Recognizing a charged surface on a serine/threonine protein kinase

A protein surface that mixes opposite charges with small nonpolar patches poses a problem of fit. Polar groups that give up water need replacement partners, and those partners must arrive without crowding their neighbors. Here an antibody Fv faces such a surface on a serine/threonine protein kinase, possibly a single domain of it. None of these antibodies has been made or assayed, so all structures and binding effects are predictions.

Target sequence: MQEEKKKIVDIKELGLSGGDFNLPLLSQLAGKEIVIREIRFGEGKFGKYAVVKLDSGEEYRTTSEVIMKQLEKMQQVLQDSMVKARVKKVRNYYILD

Starting antibody: VH: QVQLQESGAELVRPGASVKLSCKASGYTSTNDAINWVKQRPGQGLEWIGNIFIWTGYINYNQKFKDKATLTVDKSSNTAYIQLSSPTSEDSAVYYCTRKVNSVEYWGQGTTLTVSA VL: DIQLTQSPALMSASPGEKVTMTCSASSSVPHIYWYQQKPRSSPKPWIYLTSNLASGVPARFSGSGSGTSYSLTISSMEAEDAATYYCQQSLLVPLTFGGGTKLELK

In silico complex, binder last:
Amino acid sequence: MQEEKKKIVDIKELGLSGGDFNLPLLSQLAGKEIVIREIRFGEGKFGKYAVVKLDSGEEYRTTSEVIMKQLEKMQQVLQDSMVKARVKKVRNYYILD
Amino acid sequence: QVQLQESGAELVRPGASVKLSCKASGYTSTNDAINWVKQRPGQGLEWIGNIFIWTGYINYNQKFKDKATLTVDKSSNTAYIQLSSPTSEDSAVYYCTRKVNSVEYWGQGTTLTVSA
Amino acid sequence: DIQLTQSPALMSASPGEKVTMTCSASSSVPHIYWYQQKPRSSPKPWIYLTSNLASGVPARFSGSGSGTSYSLTISSMEAEDAATYYCQQSLLVPLTFGGGTKLELK
Repeated sequence: MQEEKKKIVDIKELGLSGGDFNLPLLSQLAGKEIVIREIRFGEGKFGKYAVVKLDSGEEYRTTSEVIMKQLEKMQQVLQDSMVKARVKKVRNYYILD
Repeated sequence: QVQLQESGAELVRPGASVKLSCKASGYTSTNDAINWVKQRPGQGLEWIGNIFIWTGYINYNQKFKDKATLTVDKSSNTAYIQLSSPTSEDSAVYYCTRKVNSVEYWGQGTTLTVSA
Repeated sequence: DIQLTQSPALMSASPGEKVTMTCSASSSVPHIYWYQQKPRSSPKPWIYLTSNLASGVPARFSGSGSGTSYSLTISSMEAEDAATYYCQQSLLVPLTFGGGTKLELK
């Protein structure tokens, strides 16, 4: 697969160190059904994370490896659609179901 | 600095369509939702809907779906609300709002008066 | 839709009194936002994510709650606190506000 030529982005525009960590955790939505409009990925001081933007406009962050893999798989669907999912706690980790 | 600048007060006759604007400035690199909120004199706050600046995706409160039309011009970072067939019940202050990293910002409000 | 019911609709308090007002949601939400509005002014963000004070909000204010039951508390009423307070949820579209609690100085 050949990538398109990419826009040059200043690293400060990625929000890697400050603003995203003010966001509430996605795990706070455990047991609730949400409608995901957009996702974005980042890398901060403690590793990779993702931000989920709901159709309400609210943003939530997660470092769950399980959820981040699910979010990666839904990236193409999110270009045209929104994804409805439930945040579910399973033993010691969270999933989107 | 994040700011939302709304258009000036409007006085319209019943039935004359009107379009209000909300220009966003500062930290506009993300696809944020611009919300529109209505407040009639002496009344509470009603959410009309939102529009995402970069994609133009819209959610309407069902109560307003036949009254309000939301649009955005992303080149100018300006959101618009158009009110069709205004009546006296549409006389209100209209606010736009935006969250940036969980911090919420409000425009100063636009007063719409629909003459009797 | 998630309805928010604020109680009481109207209350008054003397300087120095503790004030508590409530916001009840028709279904569970993860957090609530609070706004203060004075006459002829736009609403001001007051408390976000249930318990965090917005910039410039006096420390006498606090927010608490979970699930369907939330509250805003003023530990010691001051004259400048007389205003209408609204709660809001933003988990689900449509976003909804409570009907407001008008707090008057006694």

Numbering runs sequentially along each chain. The target's strands present basic K32, R37 and K53 and acidic E38 and E58, while its loops supply P24, D55 and S56. Each candidate is compared with the parent, the best design so far.

The first candidate combines F to T at heavy position 52 with S to H at light position 90, and is predicted to diminish binding sharply. In the parent, heavy F52 lies against target R37, K53, D55 and G57, while light S90 hydrogen-bonds to target S56 and E58. Threonine offers less packing surface and histidine needs more room, but the candidate has no reliable pose, and either could be responsible.

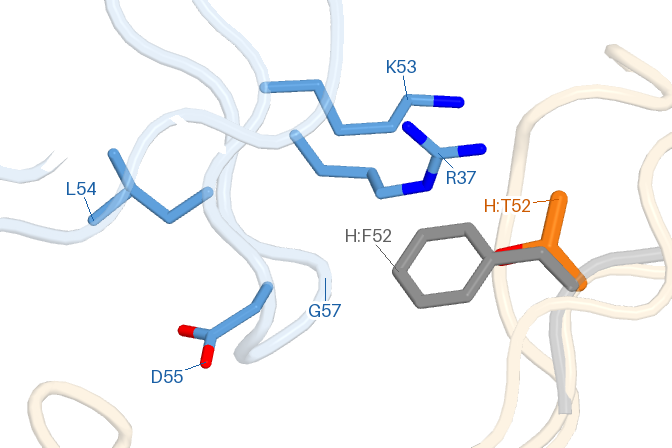
Heavy F to T at position 52, overlaid on the parent's pose near R37, K53, D55 and G57, with the old side chain gray, the new one orange and target residues blue. These views use one predicted model apiece and draw its polar contacts as dashes; a bond that most other predictions lack is treated as absent in the text.

Two light mutations, P to E at position 30 and V to Y at position 93, are also predicted to diminish binding greatly. The proline rests on target L29 and K32, and the valine on target D55 and S56. No convincing complex forms, perhaps because compact nonpolar groups give way to a charge and a large ring.

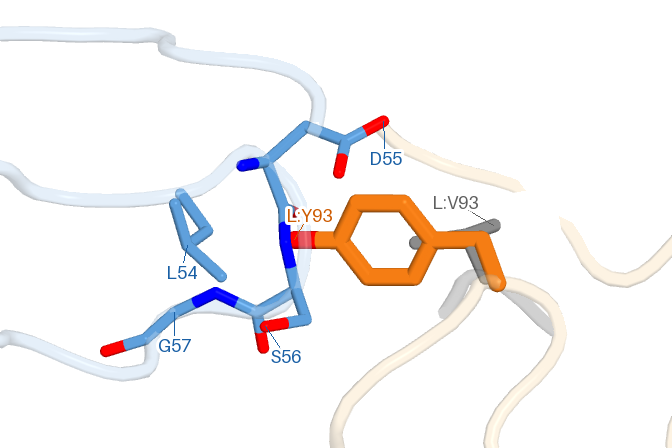
Light V to Y at position 93, overlaid on the parent's pose near target D55 and S56.

With F to L at heavy position 52 and S to T at light position 28, predicted binding falls steeply. Light S28 normally hydrogen-bonds to target K32. Leucine stays hydrophobic and threonine keeps a hydroxyl, yet the pose becomes uncertain, suggesting that shape matters at one or both positions.

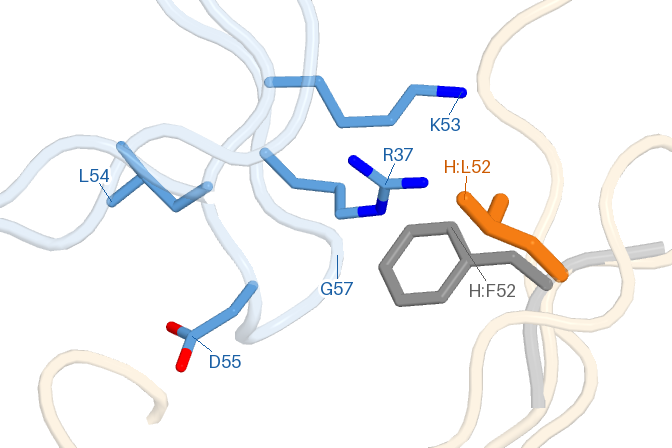
Heavy F to L at position 52, overlaid on the parent's pose near target R37, K53, D55 and G57.

On its own, P to L at light position 30 is predicted to diminish binding severely. No dependable pose remains. Leucine could in principle pack against target L29, but it is larger and lacks the ring that restrains the backbone of the first light loop.

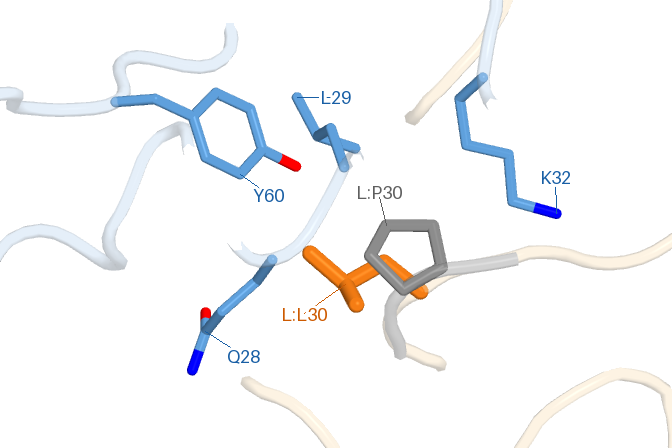
Light P to L at position 30, with target Q28, L29, K32 and Y60.

The heavy mutations Y to D at position 27 and N to K at position 59 are predicted to boost binding, and this candidate becomes the parent. Position 27 makes no lasting target contact in either form. At position 59, a hydrogen bond to the backbone of target D55 gives way to packing and a salt bridge with that residue. Charge pairing is a plausible explanation, although neither mutation is tested alone.

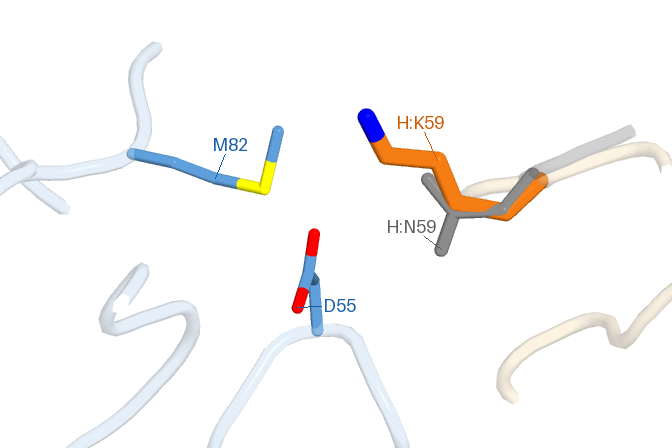
Heavy N to K at position 59, with target D55 and M82.

Next, L to A at light position 91 is predicted to boost binding greatly, and it too is carried forward. The leucine packs against target L29 and K32, whereas the alanine makes a backbone hydrogen bond to target S56. Light S27 gains a hydrogen bond to target K32. Light H31 settles on target P24 and switches its hydrogen bond from Y60 to E58, while light Y33 lets go of E58. Removing bulk apparently lets the light loops seat differently.

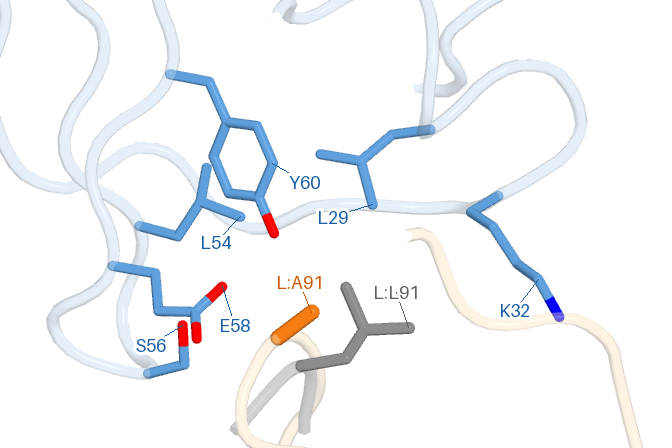
Light L to A at position 91, with target L29, K32, S56 and E58.

Applied to this parent, P to L at light position 30 is predicted to diminish binding heavily. The proline now lies against target Q28, L29 and Y60, and replacing it again leaves no credible pose. Its compact, rigid shape seems to matter in both settings.

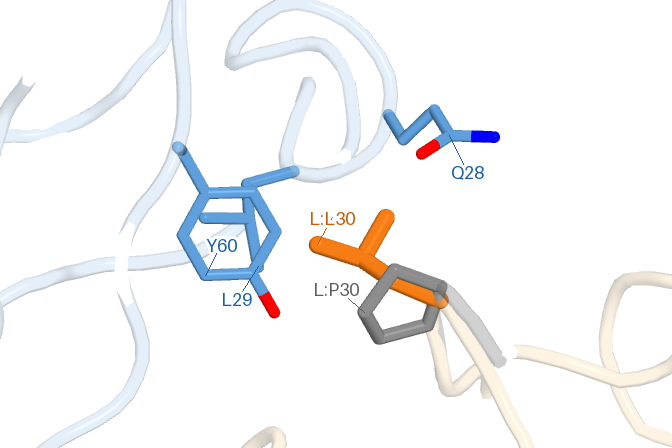
Light P to L at position 30, overlaid on the parent's pose near target Q28, L29 and Y60.

Predicted binding is essentially unchanged by Y to A at heavy position 57 with S to T at heavy position 102, so the parent stays. Tyrosine and alanine alike only graze target R37. Threonine packs on target N22, which serine merely brushes, and light Y33 replaces light H31 in bonding to target E58. Both mutated positions appear peripheral.

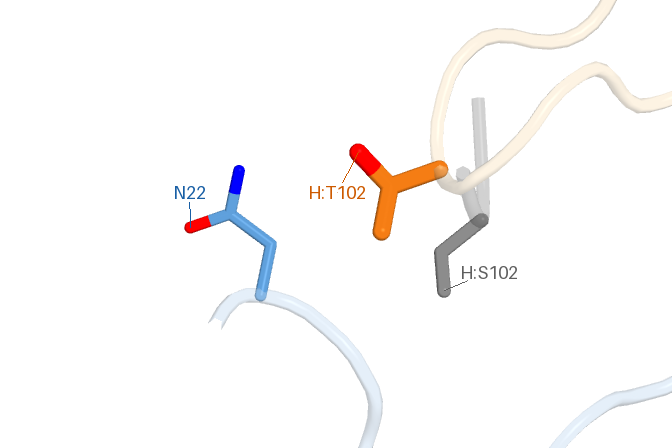
Heavy S to T at position 102 near target N22, with the parent overlaid on the candidate's pose.

Pairing S to G at heavy position 102 with A to L at light position 91 is predicted to diminish binding markedly. Glycine, like serine, hardly reaches the target. The restored leucine returns to target L29 and K32, at the expense of the backbone bond to S56, the bond from light S27 to K32, and the packing of light H31 on P24. This largely reverses the earlier rearrangement, making leucine the likelier cause.

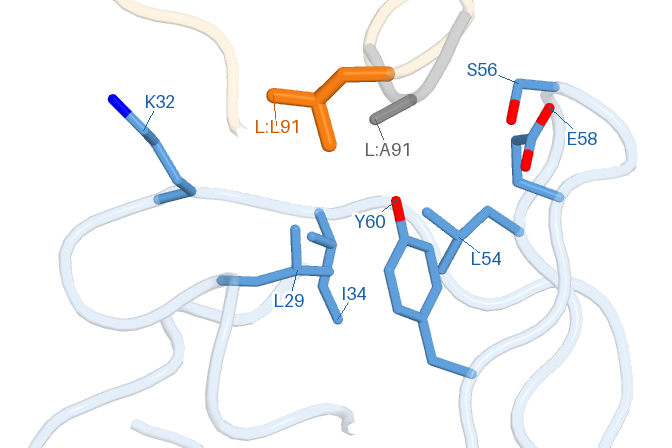
Light A to L at position 91, with target L29, K32, S56 and E58.

The combination of K to S at heavy position 59 and S to Y at light position 90 leaves predicted binding about level, and is not adopted. The salt bridge to target D55 disappears. Tyrosine gives up serine's hydrogen bond to target E58 but packs on S56 and E58, and its backbone bonds to S56 as light A91 ceases to. Gains and losses may cancel, and position 90 can evidently hold a ring in this setting.

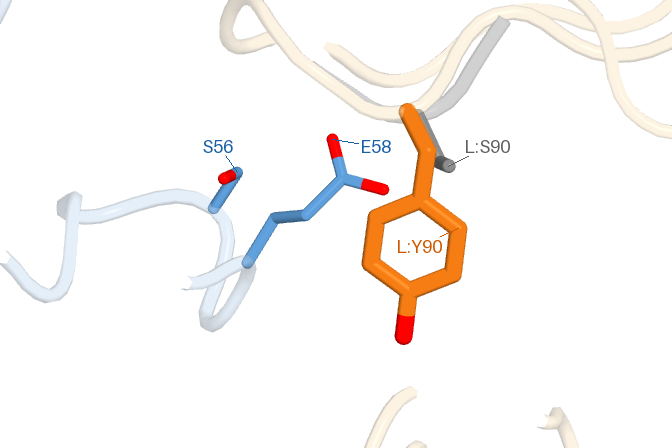
Light S to Y at position 90, with target S56 and E58.

A candidate carrying N to P at heavy position 101 and H to K at light position 31 is predicted to diminish binding substantially. Proline loses asparagine's packing on target G19. Lysine forms a salt bridge with target E58 but lacks histidine's contact with Y60. Meanwhile heavy K99 loses its own bridge to E58, and light S28 its bond to K32. The new ion pair may simply displace an existing one.

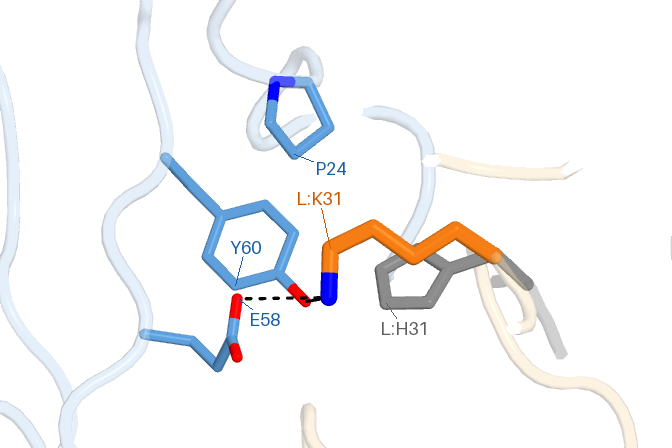
Light H to K at position 31, with target P24, E58 and Y60.

A large drop in predicted binding follows N to K at heavy position 31 together with P to A at light position 30. Although lysine might be expected to pair with target E38, it loses asparagine's hydrogen bond and packing there, keeping only the backbone bond to K53. Alanine still touches target Q28 and L29 but no longer reaches Y60. Either loss could contribute.

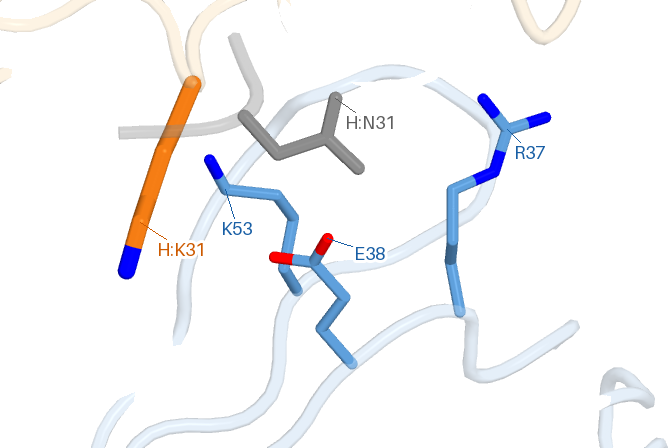
Heavy N to K at position 31, with target R37, E38 and K53.

Together, F to Q at heavy position 52 and S to V at light position 28 are predicted to diminish binding strongly. No reliable pose emerges. Glutamine lacks the flat face that phenylalanine lays against target R37 and K53, and valine has no hydroxyl for target K32, so both are suspects.

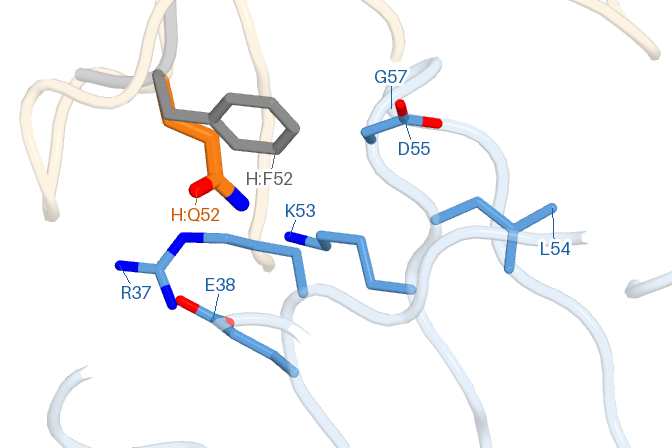
Heavy F to Q at position 52, overlaid on the parent's pose near target R37, K53, D55 and G57.

For T to I at heavy position 30 with L to K at light position 92, the prediction is much diminished binding. The threonine only skims target K53, whereas the leucine packs on target K32. Placing lysine beside lysine could be repulsive, though without a trustworthy pose this remains conjecture.

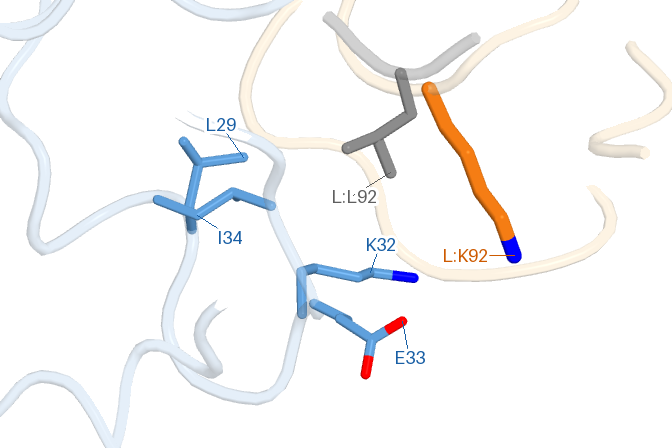
Light L to K at position 92, overlaid on the parent's pose near target L29, K32, E33 and I34.

Taken alone, H to K at light position 31 is predicted to diminish binding sharply, and the pose becomes uncertain. Histidine packs on target P24 and Y60 while hydrogen-bonding to E58. A flexible cation apparently cannot stand in for that polar ring, even beside an acid.

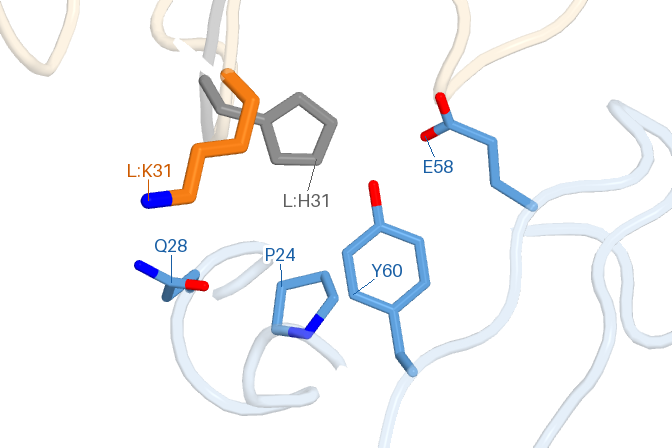
Light H to K at position 31, with target P24, Q28, E58 and Y60.

The mutation V to I at light position 93 is predicted to diminish binding, though less drastically. Both residues pack on target D55 and S56, and light H31 exchanges packing on target Y60 for a hydrogen bond. These contacts do not clearly explain the loss, but the extra carbon may crowd the target loop.

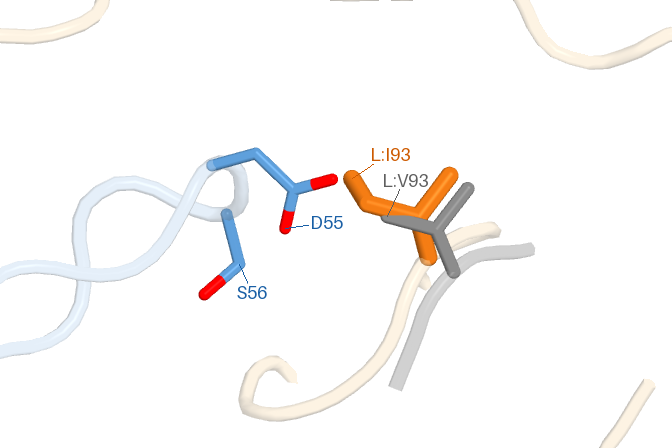
Light V to I at position 93, with target D55 and S56.

With V to F at light position 93, predicted binding is greatly diminished and no dependable pose is found. Alongside the isoleucine and tyrosine results, this suggests little spare room against target D55 and S56.

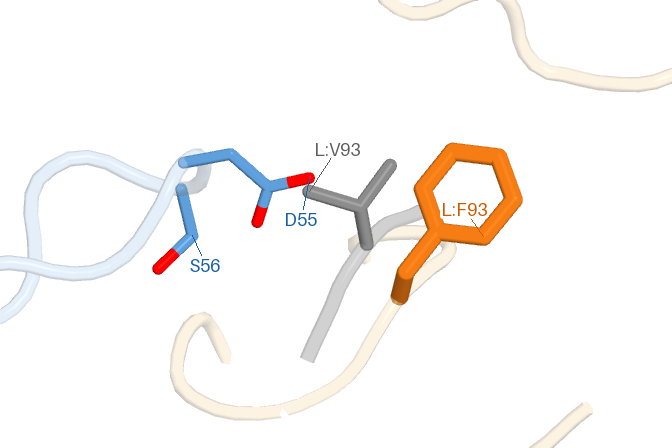
Light V to F at position 93, with target D55 and S56.

The light mutations H to N at position 31 and A to R at position 91 are predicted to diminish binding severely. The antibody adopts a different pose, with asparagine bonding to the backbone of target D80 and arginine contacting target V77 and S81. Losing the histidine ring, adding bulk at position 91, or both may disfavor the original site.

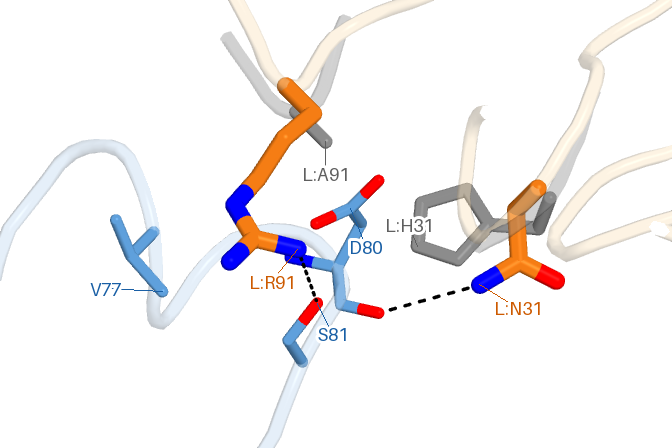
Light H to N at position 31 and A to R at position 91 near target V77, D80 and S81, with the parent overlaid on the candidate's pose.

The best design therefore carries Y to D at heavy position 27, N to K at heavy position 59, and L to A at light position 91. It is predicted to bind far better than the starting antibody, although its modelled interface is only moderately certain.

Final antibody: VH: QVQLQESGAELVRPGASVKLSCKASGDTSTNDAINWVKQRPGQGLEWIGNIFIWTGYIKYNQKFKDKATLTVDKSSNTAYIQLSSPTSEDSAVYYCTRKVNSVEYWGQGTTLTVSA VL: DIQLTQSPALMSASPGEKVTMTCSASSSVPHIYWYQQKPRSSPKPWIYLTSNLASGVPARFSGSGSGTSYSLTISSMEAEDAATYYCQQSALVPLTFGGGTKLELK

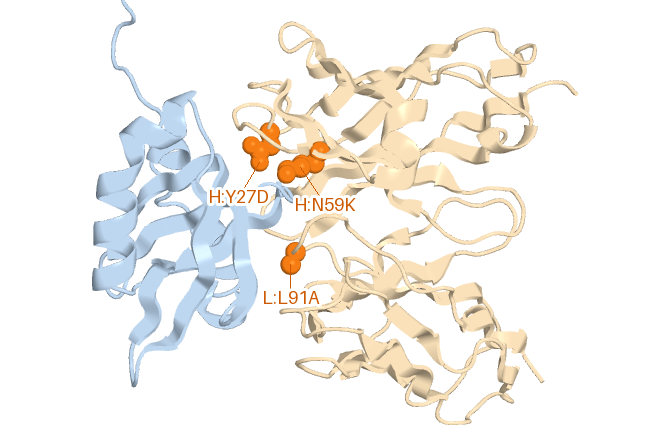
The final complex, with the target pale blue, the antibody pale orange and the side chains that differ from the start as orange spheres.

The predictions favor close fit in the light chain: a small alanine at 91 with its backbone bonded to target S56, a rigid proline at 30 against Q28, L29 and Y60, a histidine ring at 31 among P24, E58 and Y60, and a compact valine at 93 against D55 and S56. They disfavor larger side chains at light 30, 91 and 93, and lysine at light 31.

With less certainty, since the evidence comes from paired mutations, they favor an aromatic ring at heavy 52 against target R37 and K53, asparagine at heavy 31 for E38, and serine at light 28 and leucine at light 92 for K32. Heavy D32, K59 and K99 supply countercharges to target K53, D55 and E58, respectively, though K59 is not indispensable. A new charge appears useful only where it preserves the packing and hydrogen bonds around it.